User: A phenylalanine in a loop stands out as the only aromatic residue at this site on Wallemia replication factor A protein 3. I want to compare variants of an antibody Fv against it.

Target: MDVSTIYVNSSNLNNFIGTTVRLVGKVLKVNENVAMLESTDGGQISVTMNRESDYGHSKFVEIIGKVQSEFAVQEYTSIPLGDELDLGAIDRVIQVMLKHRDIF

Starting Fv: VH: EVQLVESGAEVKKPGSSVKVSCKASGGNFRNYAISWVRQAPGQGLEWMGRIKPAYDNTRYAQKFQGRVTITADESTSTAYMELSSLRSEDTAVYYCARFEVDPLSDNYGYWGQGTTVTVSS VL: QSALTQPASVSGSLGQSVTISCTGTSSNIGGGLFVSWYQQHPGKAPNLMIYDTIRSSGVSNRFSGSKSGNTASLTISGLQAEDEADYYCSSYDNSGNLVFGGGTKLTVL

Backbone model:
Amino acid sequence: MDVSTIYVNSSNLNNFIGTTVRLVGKVLKVNENVAMLESTDGGQISVTMNRESDYGHSKFVEIIGKVQSEFAVQEYTSIPLGDELDLGAIDRVIQVMLKHRDIF
Amino acid sequence: EVQLVESGAEVKKPGSSVKVSCKASGGNFRNYAISWVRQAPGQGLEWMGRIKPAYDNTRYAQKFQGRVTITADESTSTAYMELSSLRSEDTAVYYCARFEVDPLSDNYGYWGQGTTVTVSS
Amino acid sequence: QSALTQPASVSGSLGQSVTISCTGTSSNIGGGLFVSWYQQHPGKAPNLMIYDTIRSSGVSNRFSGSKSGNTASLTISGLQAEDEADYYCSSYDNSGNLVFGGGTKLTVL
């Protein structure tokens, strides 16, 4: 796993505008061009999808992409994560990873 | 459908403060950022800052840092912008806005109707 | 002095096409961040017309957006009288601020 690409949630997007991040979310709505995700902290994120993107029928996905604003990400790639995931538990891990980034 | 309704027009003296409210209806207030944008007569749009209510996460444009305070009250679904130490140059229309875009729901952002603040002696 | 530079005015005759430019820097448009275009008629709040290259619902296909390098462009074809308005571009920058262009007054002759 490439640990140089940091995980974020919706509350932290604004701090990473212009950079590539990882995020995990529940798929709320999708078409060919846009997906709306529920972030690990409950906020919504708009993902501009690649034309080749296919989330399968997964309820949850990981997105690697460039942050465009406090609410939007341009996808580079996506990883379907299946139908069972505890977003809250993942958010607690994300908060720890962000905290360690600040210490060093 | 989201609506943003702002408080009424204000006339203020130099050196005083103004607090404009922005009540949101429809949608999920706590999870979306509310921005404040002003426009002086005959001038362009100027972003002042924003807040995400659920996270109490604020950011202010450098020009207004120290004079602007943006807050939100989740229980009333209302955001506030307070601008202090008013000058005549602060005469403007003050808009609240939500810039989030969701093309799947035909949501391309929402603007309040604007609040005129006039600063004169 | 806006972070995004637009011409102060442009004009065109009914039925013609015009292009409004919006030039930024590597910290915003040049960094690949999305550009939005707003139309504002006198006395009214702005309306989003283009989100990067996607037209807002209900916006005529006469409006199109493009970008290359540091510059975004709004093209309006088949000019109509109601297109006479002020047009603003905007982008977030990599410091997390929203920035607007200075605005362009479009006059339809």

Expert: The structures and binding changes here are all computed predictions, with nothing measured in the lab. HC and LC mark the antibody's heavy and light chains, each numbered sequentially, and residues without a chain label, like that phenylalanine, F71, are the target's. Each candidate is compared with the parent, the best design so far.

User: In short, what is the expected effect of LC D93G?

Expert: LC D93, in CDR-L3, only grazes I17. The edit is expected to diminish binding greatly. No reliable complex is predicted, and so faint a contact doesn't explain that, though glycine may loosen the loop.

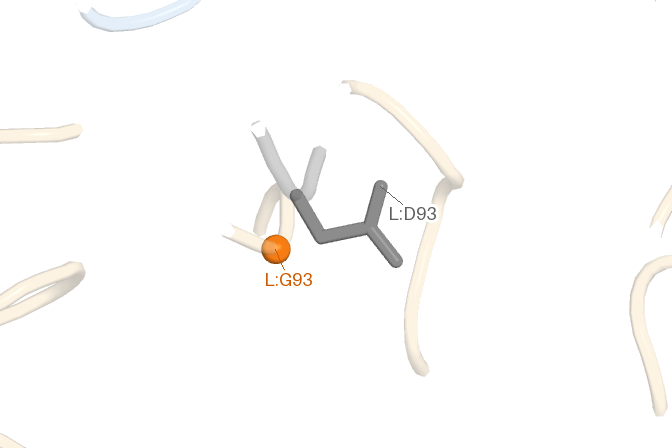
LC D93G, with no target residue near enough to draw; close-ups show old side chains in gray, new ones in orange and target residues in blue. Each close-up shows one of several predicted models, with close polar atoms joined by dashes; some don't hold up in repeat predictions, and the text doesn't count them.

User: If I introduce LC L33V + LC D93L, does binding go down?

Expert: LC L33, in CDR-L1, rests against I17, G18 and Q68, while LC D93 brushes I17. Yes, predicted binding drops, and the binding geometry is uncertain. Valine may be too short to replace leucine, but either edit could be responsible.

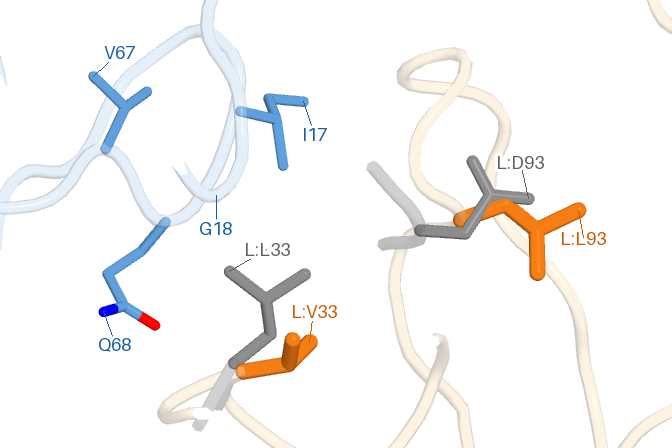
LC L33V + LC D93L overlaid on the parent's pose, near I17, G18, V67 and Q68.

User: What's the likely effect of LC N94T?

Expert: LC N94, in CDR-L3, makes marginal contact with I17. A gain in binding is predicted, so this candidate becomes the parent. Threonine only skims I17 and G18, but elsewhere HC N57 gains a hydrogen bond to N14, and HC V101 and LC Y51 meet F71. The benefit may be indirect, with the branched side chain adjusting how the loop sits.

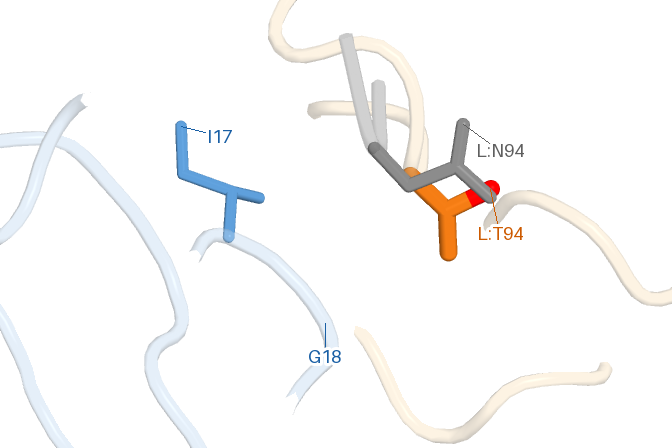
LC N94T beside I17 and G18.

User: What should I expect from HC P103I + LC Y92S?

Expert: HC P103, in CDR-H3, touches V34. LC Y92, in CDR-L3, lies against I17, S69 and E70 and hydrogen-bonds to E70. Expect much weaker binding. Isoleucine contacts K29, V30, N31 and M36, with its backbone bonding to K29. Serine touches S69 and bonds to the Q68 backbone but misses I17 and E70. Losing tyrosine's reach may outweigh the new contacts, although the two edits aren't separated.

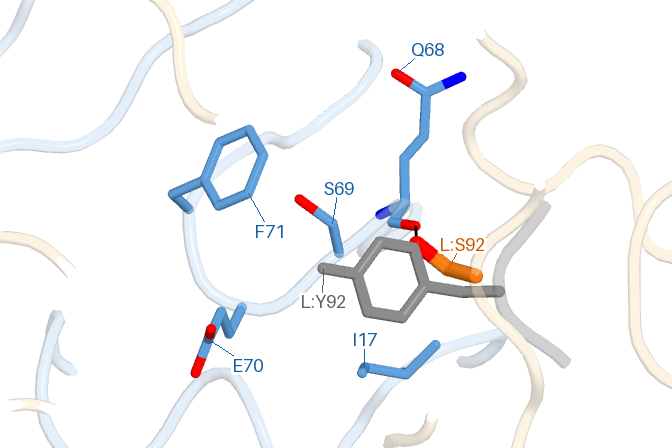
LC Y92S among I17, Q68, S69, E70 and F71.

User: Does binding go down with HC K52I + HC L104I?

Expert: HC K52, in CDR-H2, hydrogen-bonds to the backbones of S10 and E70 and touches S11. HC L104, in CDR-H3, covers K29, V30, N31 and V34. No, predicted binding goes up, and both edits carry forward. HC I52 leans on E70, and HC I104 keeps K29, V30 and N31. F71 gains HC Y32 while losing HC V101 and LC Y51. Compact nonpolar packing may suit these spots, but neither edit can take the credit alone.

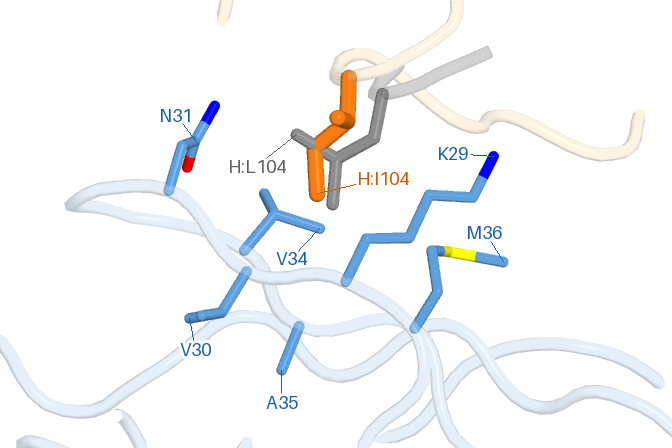
HC L104I near K29, V30, N31 and V34.

User: What is HC E100L likely to do?

Expert: HC E100, in CDR-H3, sits against F71. A large loss is predicted. Leucine still touches F71, but HC Y32 leaves that ring and HC I52 leaves E70. Although leucine seems a natural partner for phenylalanine, glutamate may help position the surrounding loops.

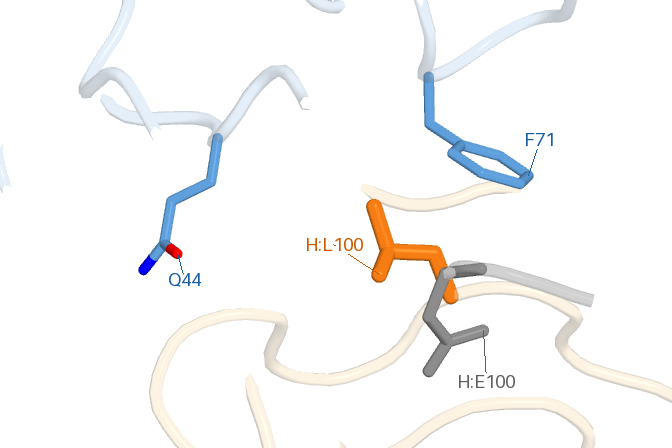
HC E100L with Q44 and F71.

User: What is the expected effect of HC N57V?

Expert: In this parent, HC N57 of CDR-H2 just reaches N14. The edit is expected to diminish binding sharply. Valine grazes N14 and N15, HC I52 trades E70 for S11, and HC P103 loses V34. This asparagine-rich helical patch may prefer a polar neighbour, though such light contacts hardly explain the size of the loss.

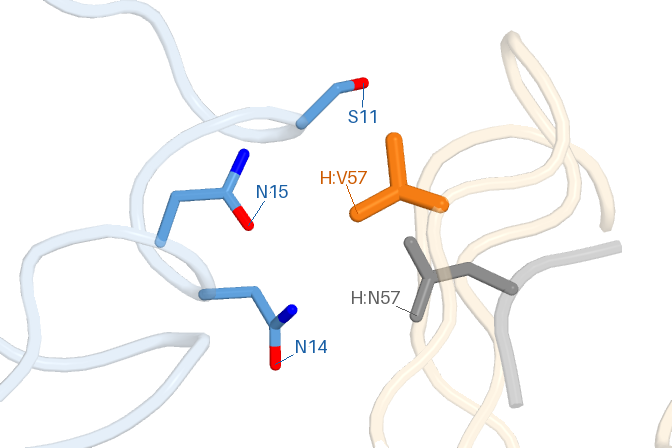
HC N57V near S11, N14 and N15.

User: If I introduce HC D102S, does binding drop?

Expert: HC D102, in CDR-H3, forms a salt bridge with K29 and lies against M36. Yes, predicted binding drops steeply, leaving no dependable model of the complex. Serine is shorter and uncharged, so it probably cannot hold the lysine as aspartate does.

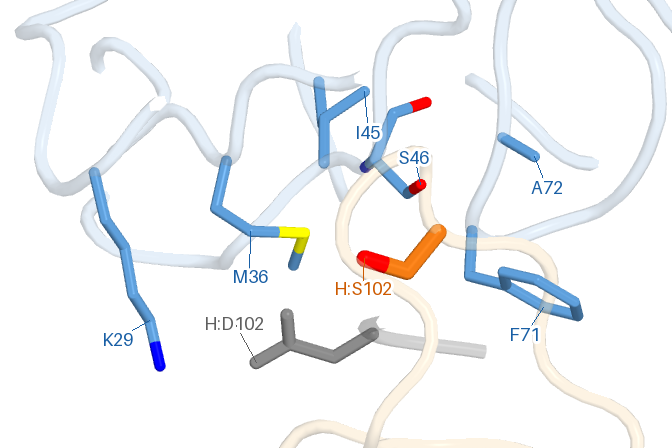
HC D102S overlaid on the parent's pose, near K29, M36, S46 and F71.

User: What's the likely effect of LC F34P?

Expert: LC F34, in CDR-L1, contacts T48, Q68 and Q74, and its backbone hydrogen-bonds to Q68. The prediction is a large loss, with no clear placement of the antibody. Proline lacks both the aromatic ring and a backbone NH, so it could disrupt packing and backbone geometry together.

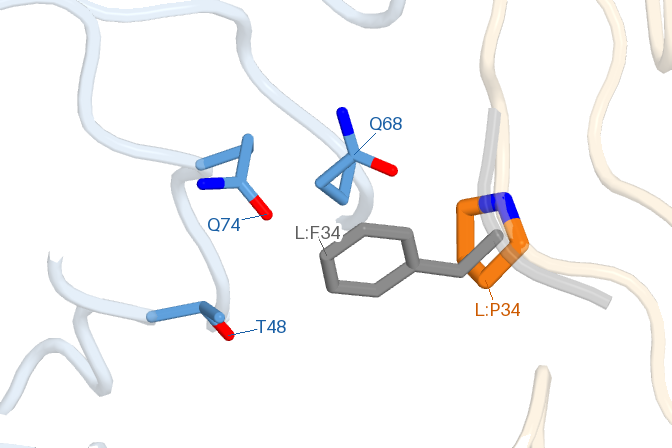
LC F34P with T48, Q68 and Q74.

User: What is expected of LC Y92R + LC G96Q?

Expert: LC Y92 spans I17, S69 and E70, bonding to the last, and LC G96, also in CDR-L3, brushes I17. Binding is expected to weaken greatly, and no trustworthy contacts emerge. Arginine might pair with E70 in principle, but the lost ring or crowding from glutamine could override that.

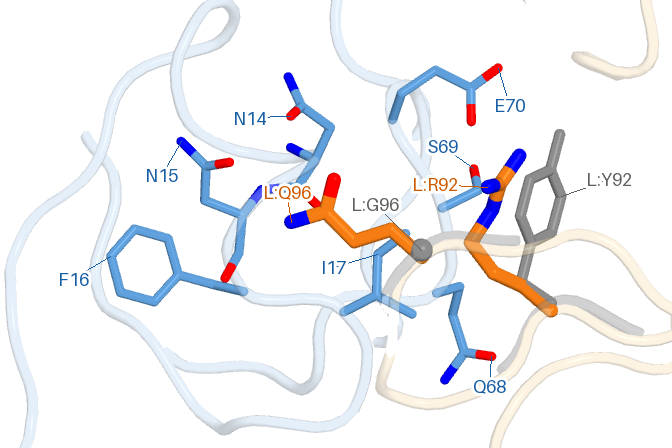
LC Y92R + LC G96Q overlaid on the parent's pose, near N14, I17, S69 and E70.

User: Does HC E100V lower binding?

Expert: The parent's glutamate touches F71. Yes, modelled binding falls. Valine keeps that contact, but the salt bridge from HC D102 to K29 disappears, as do HC Y32's contact with F71 and HC I52's with E70. As with leucine, the cost seems to lie in disturbed neighbours.

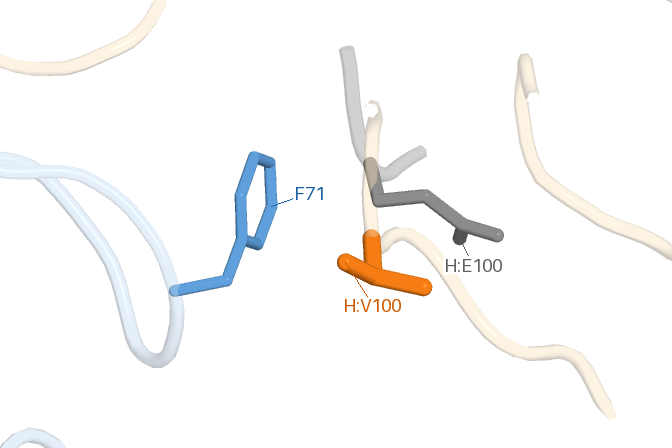
HC E100V beside F71.

User: What are HC D102R + LC G32I likely to do?

Expert: HC D102 pairs with K29 and touches M36, while the backbone of LC G32, in CDR-L1, hydrogen-bonds to Q68. A large loss is predicted, without a settled binding arrangement. Arginine could repel K29, and isoleucine could strain the glycine's loop, but their shares are unknown.

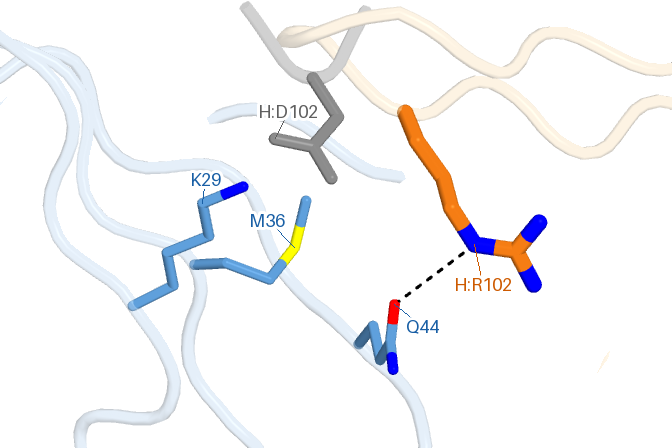
HC D102R near K29, M36 and Q44.

User: What is the expected effect of LC G32S?

Expert: This is the same glycine that bonds to Q68, now edited alone. Binding is expected to diminish greatly, and the complex is too uncertain to read. The loop may need a backbone shape or a close approach that only glycine readily allows.

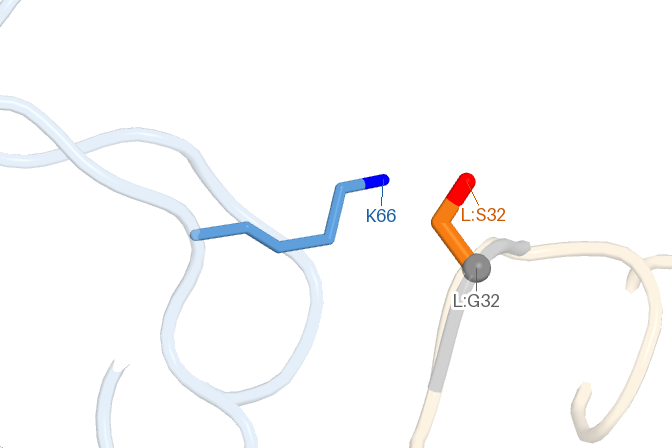
LC G32S overlaid on the parent's pose, beside K66.

User: If I introduce HC E100A, does binding go down?

Expert: Again the starting point is glutamate against F71. Yes, predicted binding drops heavily. Alanine still reaches F71, but the antibody shifts, separating HC I52 from E70, HC P103 from V34 and HC I104 from V30. Nonpolar replacements of three sizes all fare worse, suggesting that glutamate's charge or polarity matters.

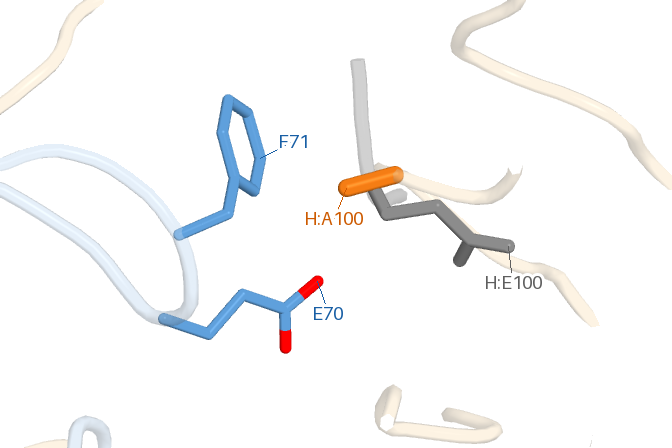
HC E100A near E70 and F71, with the parent overlaid on the new pose.

User: What's the likely effect of HC A33V?

Expert: HC A33, in CDR-H1, touches E70. A gain is predicted, and this candidate becomes the parent. Valine reaches both E70 and F71, HC R50 gains a salt bridge to E70, and HC I52 meets F71. Meanwhile HC Y32 and HC E100 lose F71, and HC I104 loses K29. The added methyl groups probably fill space beside the target's loop.

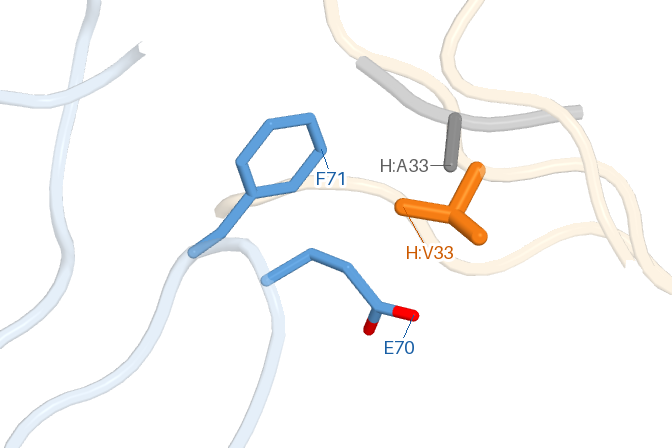
HC A33V with E70 and F71.

User: What should I expect from LC T94D?

Expert: LC T94 lightly touches I17 and G18. Expect much weaker binding. Aspartate finds no lasting contact, HC R59 loses its hydrogen bond to the N14 backbone, and LC F34 moves off T48 toward S69. A charge may be unwelcome beside nonpolar I17, or this position may again act through loop shape.

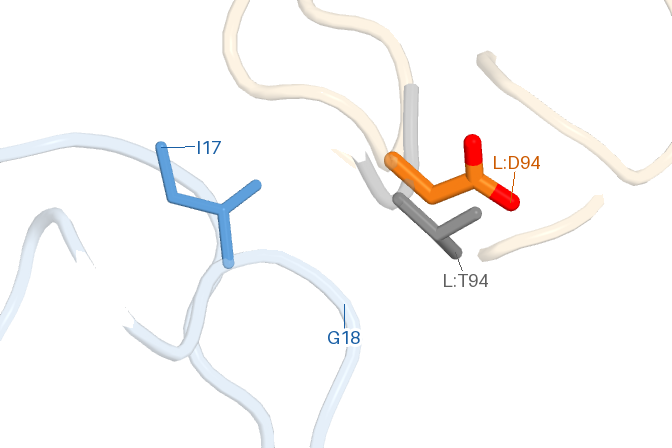
LC T94D beside I17 and G18.

User: Which design ranks highest overall?

Expert: The one carrying HC A33V + HC K52I + HC L104I + LC N94T, which is predicted to bind far better than the start, with a confidently modelled interface.

Its sequence: VH: EVQLVESGAEVKKPGSSVKVSCKASGGNFRNYVISWVRQAPGQGLEWMGRIIPAYDNTRYAQKFQGRVTITADESTSTAYMELSSLRSEDTAVYYCARFEVDPISDNYGYWGQGTTVTVSS VL: QSALTQPASVSGSLGQSVTISCTGTSSNIGGGLFVSWYQQHPGKAPNLMIYDTIRSSGVSNRFSGSKSGNTASLTISGLQAEDEADYYCSSYDTSGNLVFGGGTKLTVL

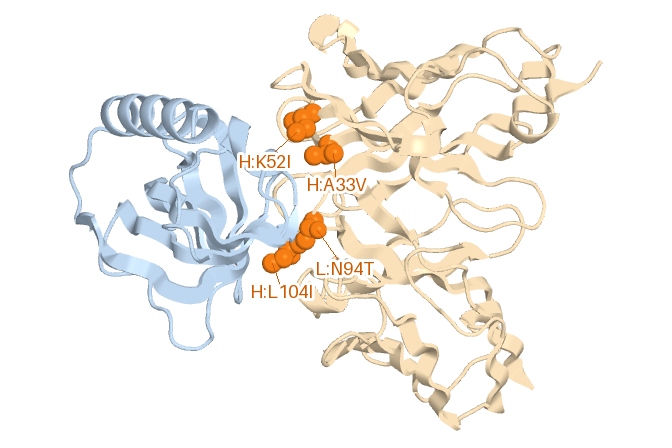
The whole final complex, with the target pale blue, the binder pale orange and side chains that differ from the start as orange spheres.

User: So what does this target want from a binder?

Expert: Around E70 and F71, the predictions favor branched nonpolar side chains at HC V33 and HC I52, with HC R50 supplying a positive charge and LC Y92 a hydrogen-bonding ring. Across the strands, they favor an acid at HC D102 facing K29, flanked by nonpolar packing from HC V101, HC P103 and HC I104. The two isoleucine edits are supported only as a pair.

Near Q68, they favor aromatic LC F34, nonpolar LC L33 and glycine at LC G32, while the backbone of LC G31 bonds to K66. On the helical side, HC Y55 and HC R59 offer hydrogen bonds to S10 and N14.

They argue against removing the acid opposite K29, replacing the light chain's contacting rings, or making HC E100 or HC N57 nonpolar. Even the rim needs care: LC D93 and LC T94 scarcely meet the target, yet glycine at the first or aspartate at the second sharply lowers predicted binding.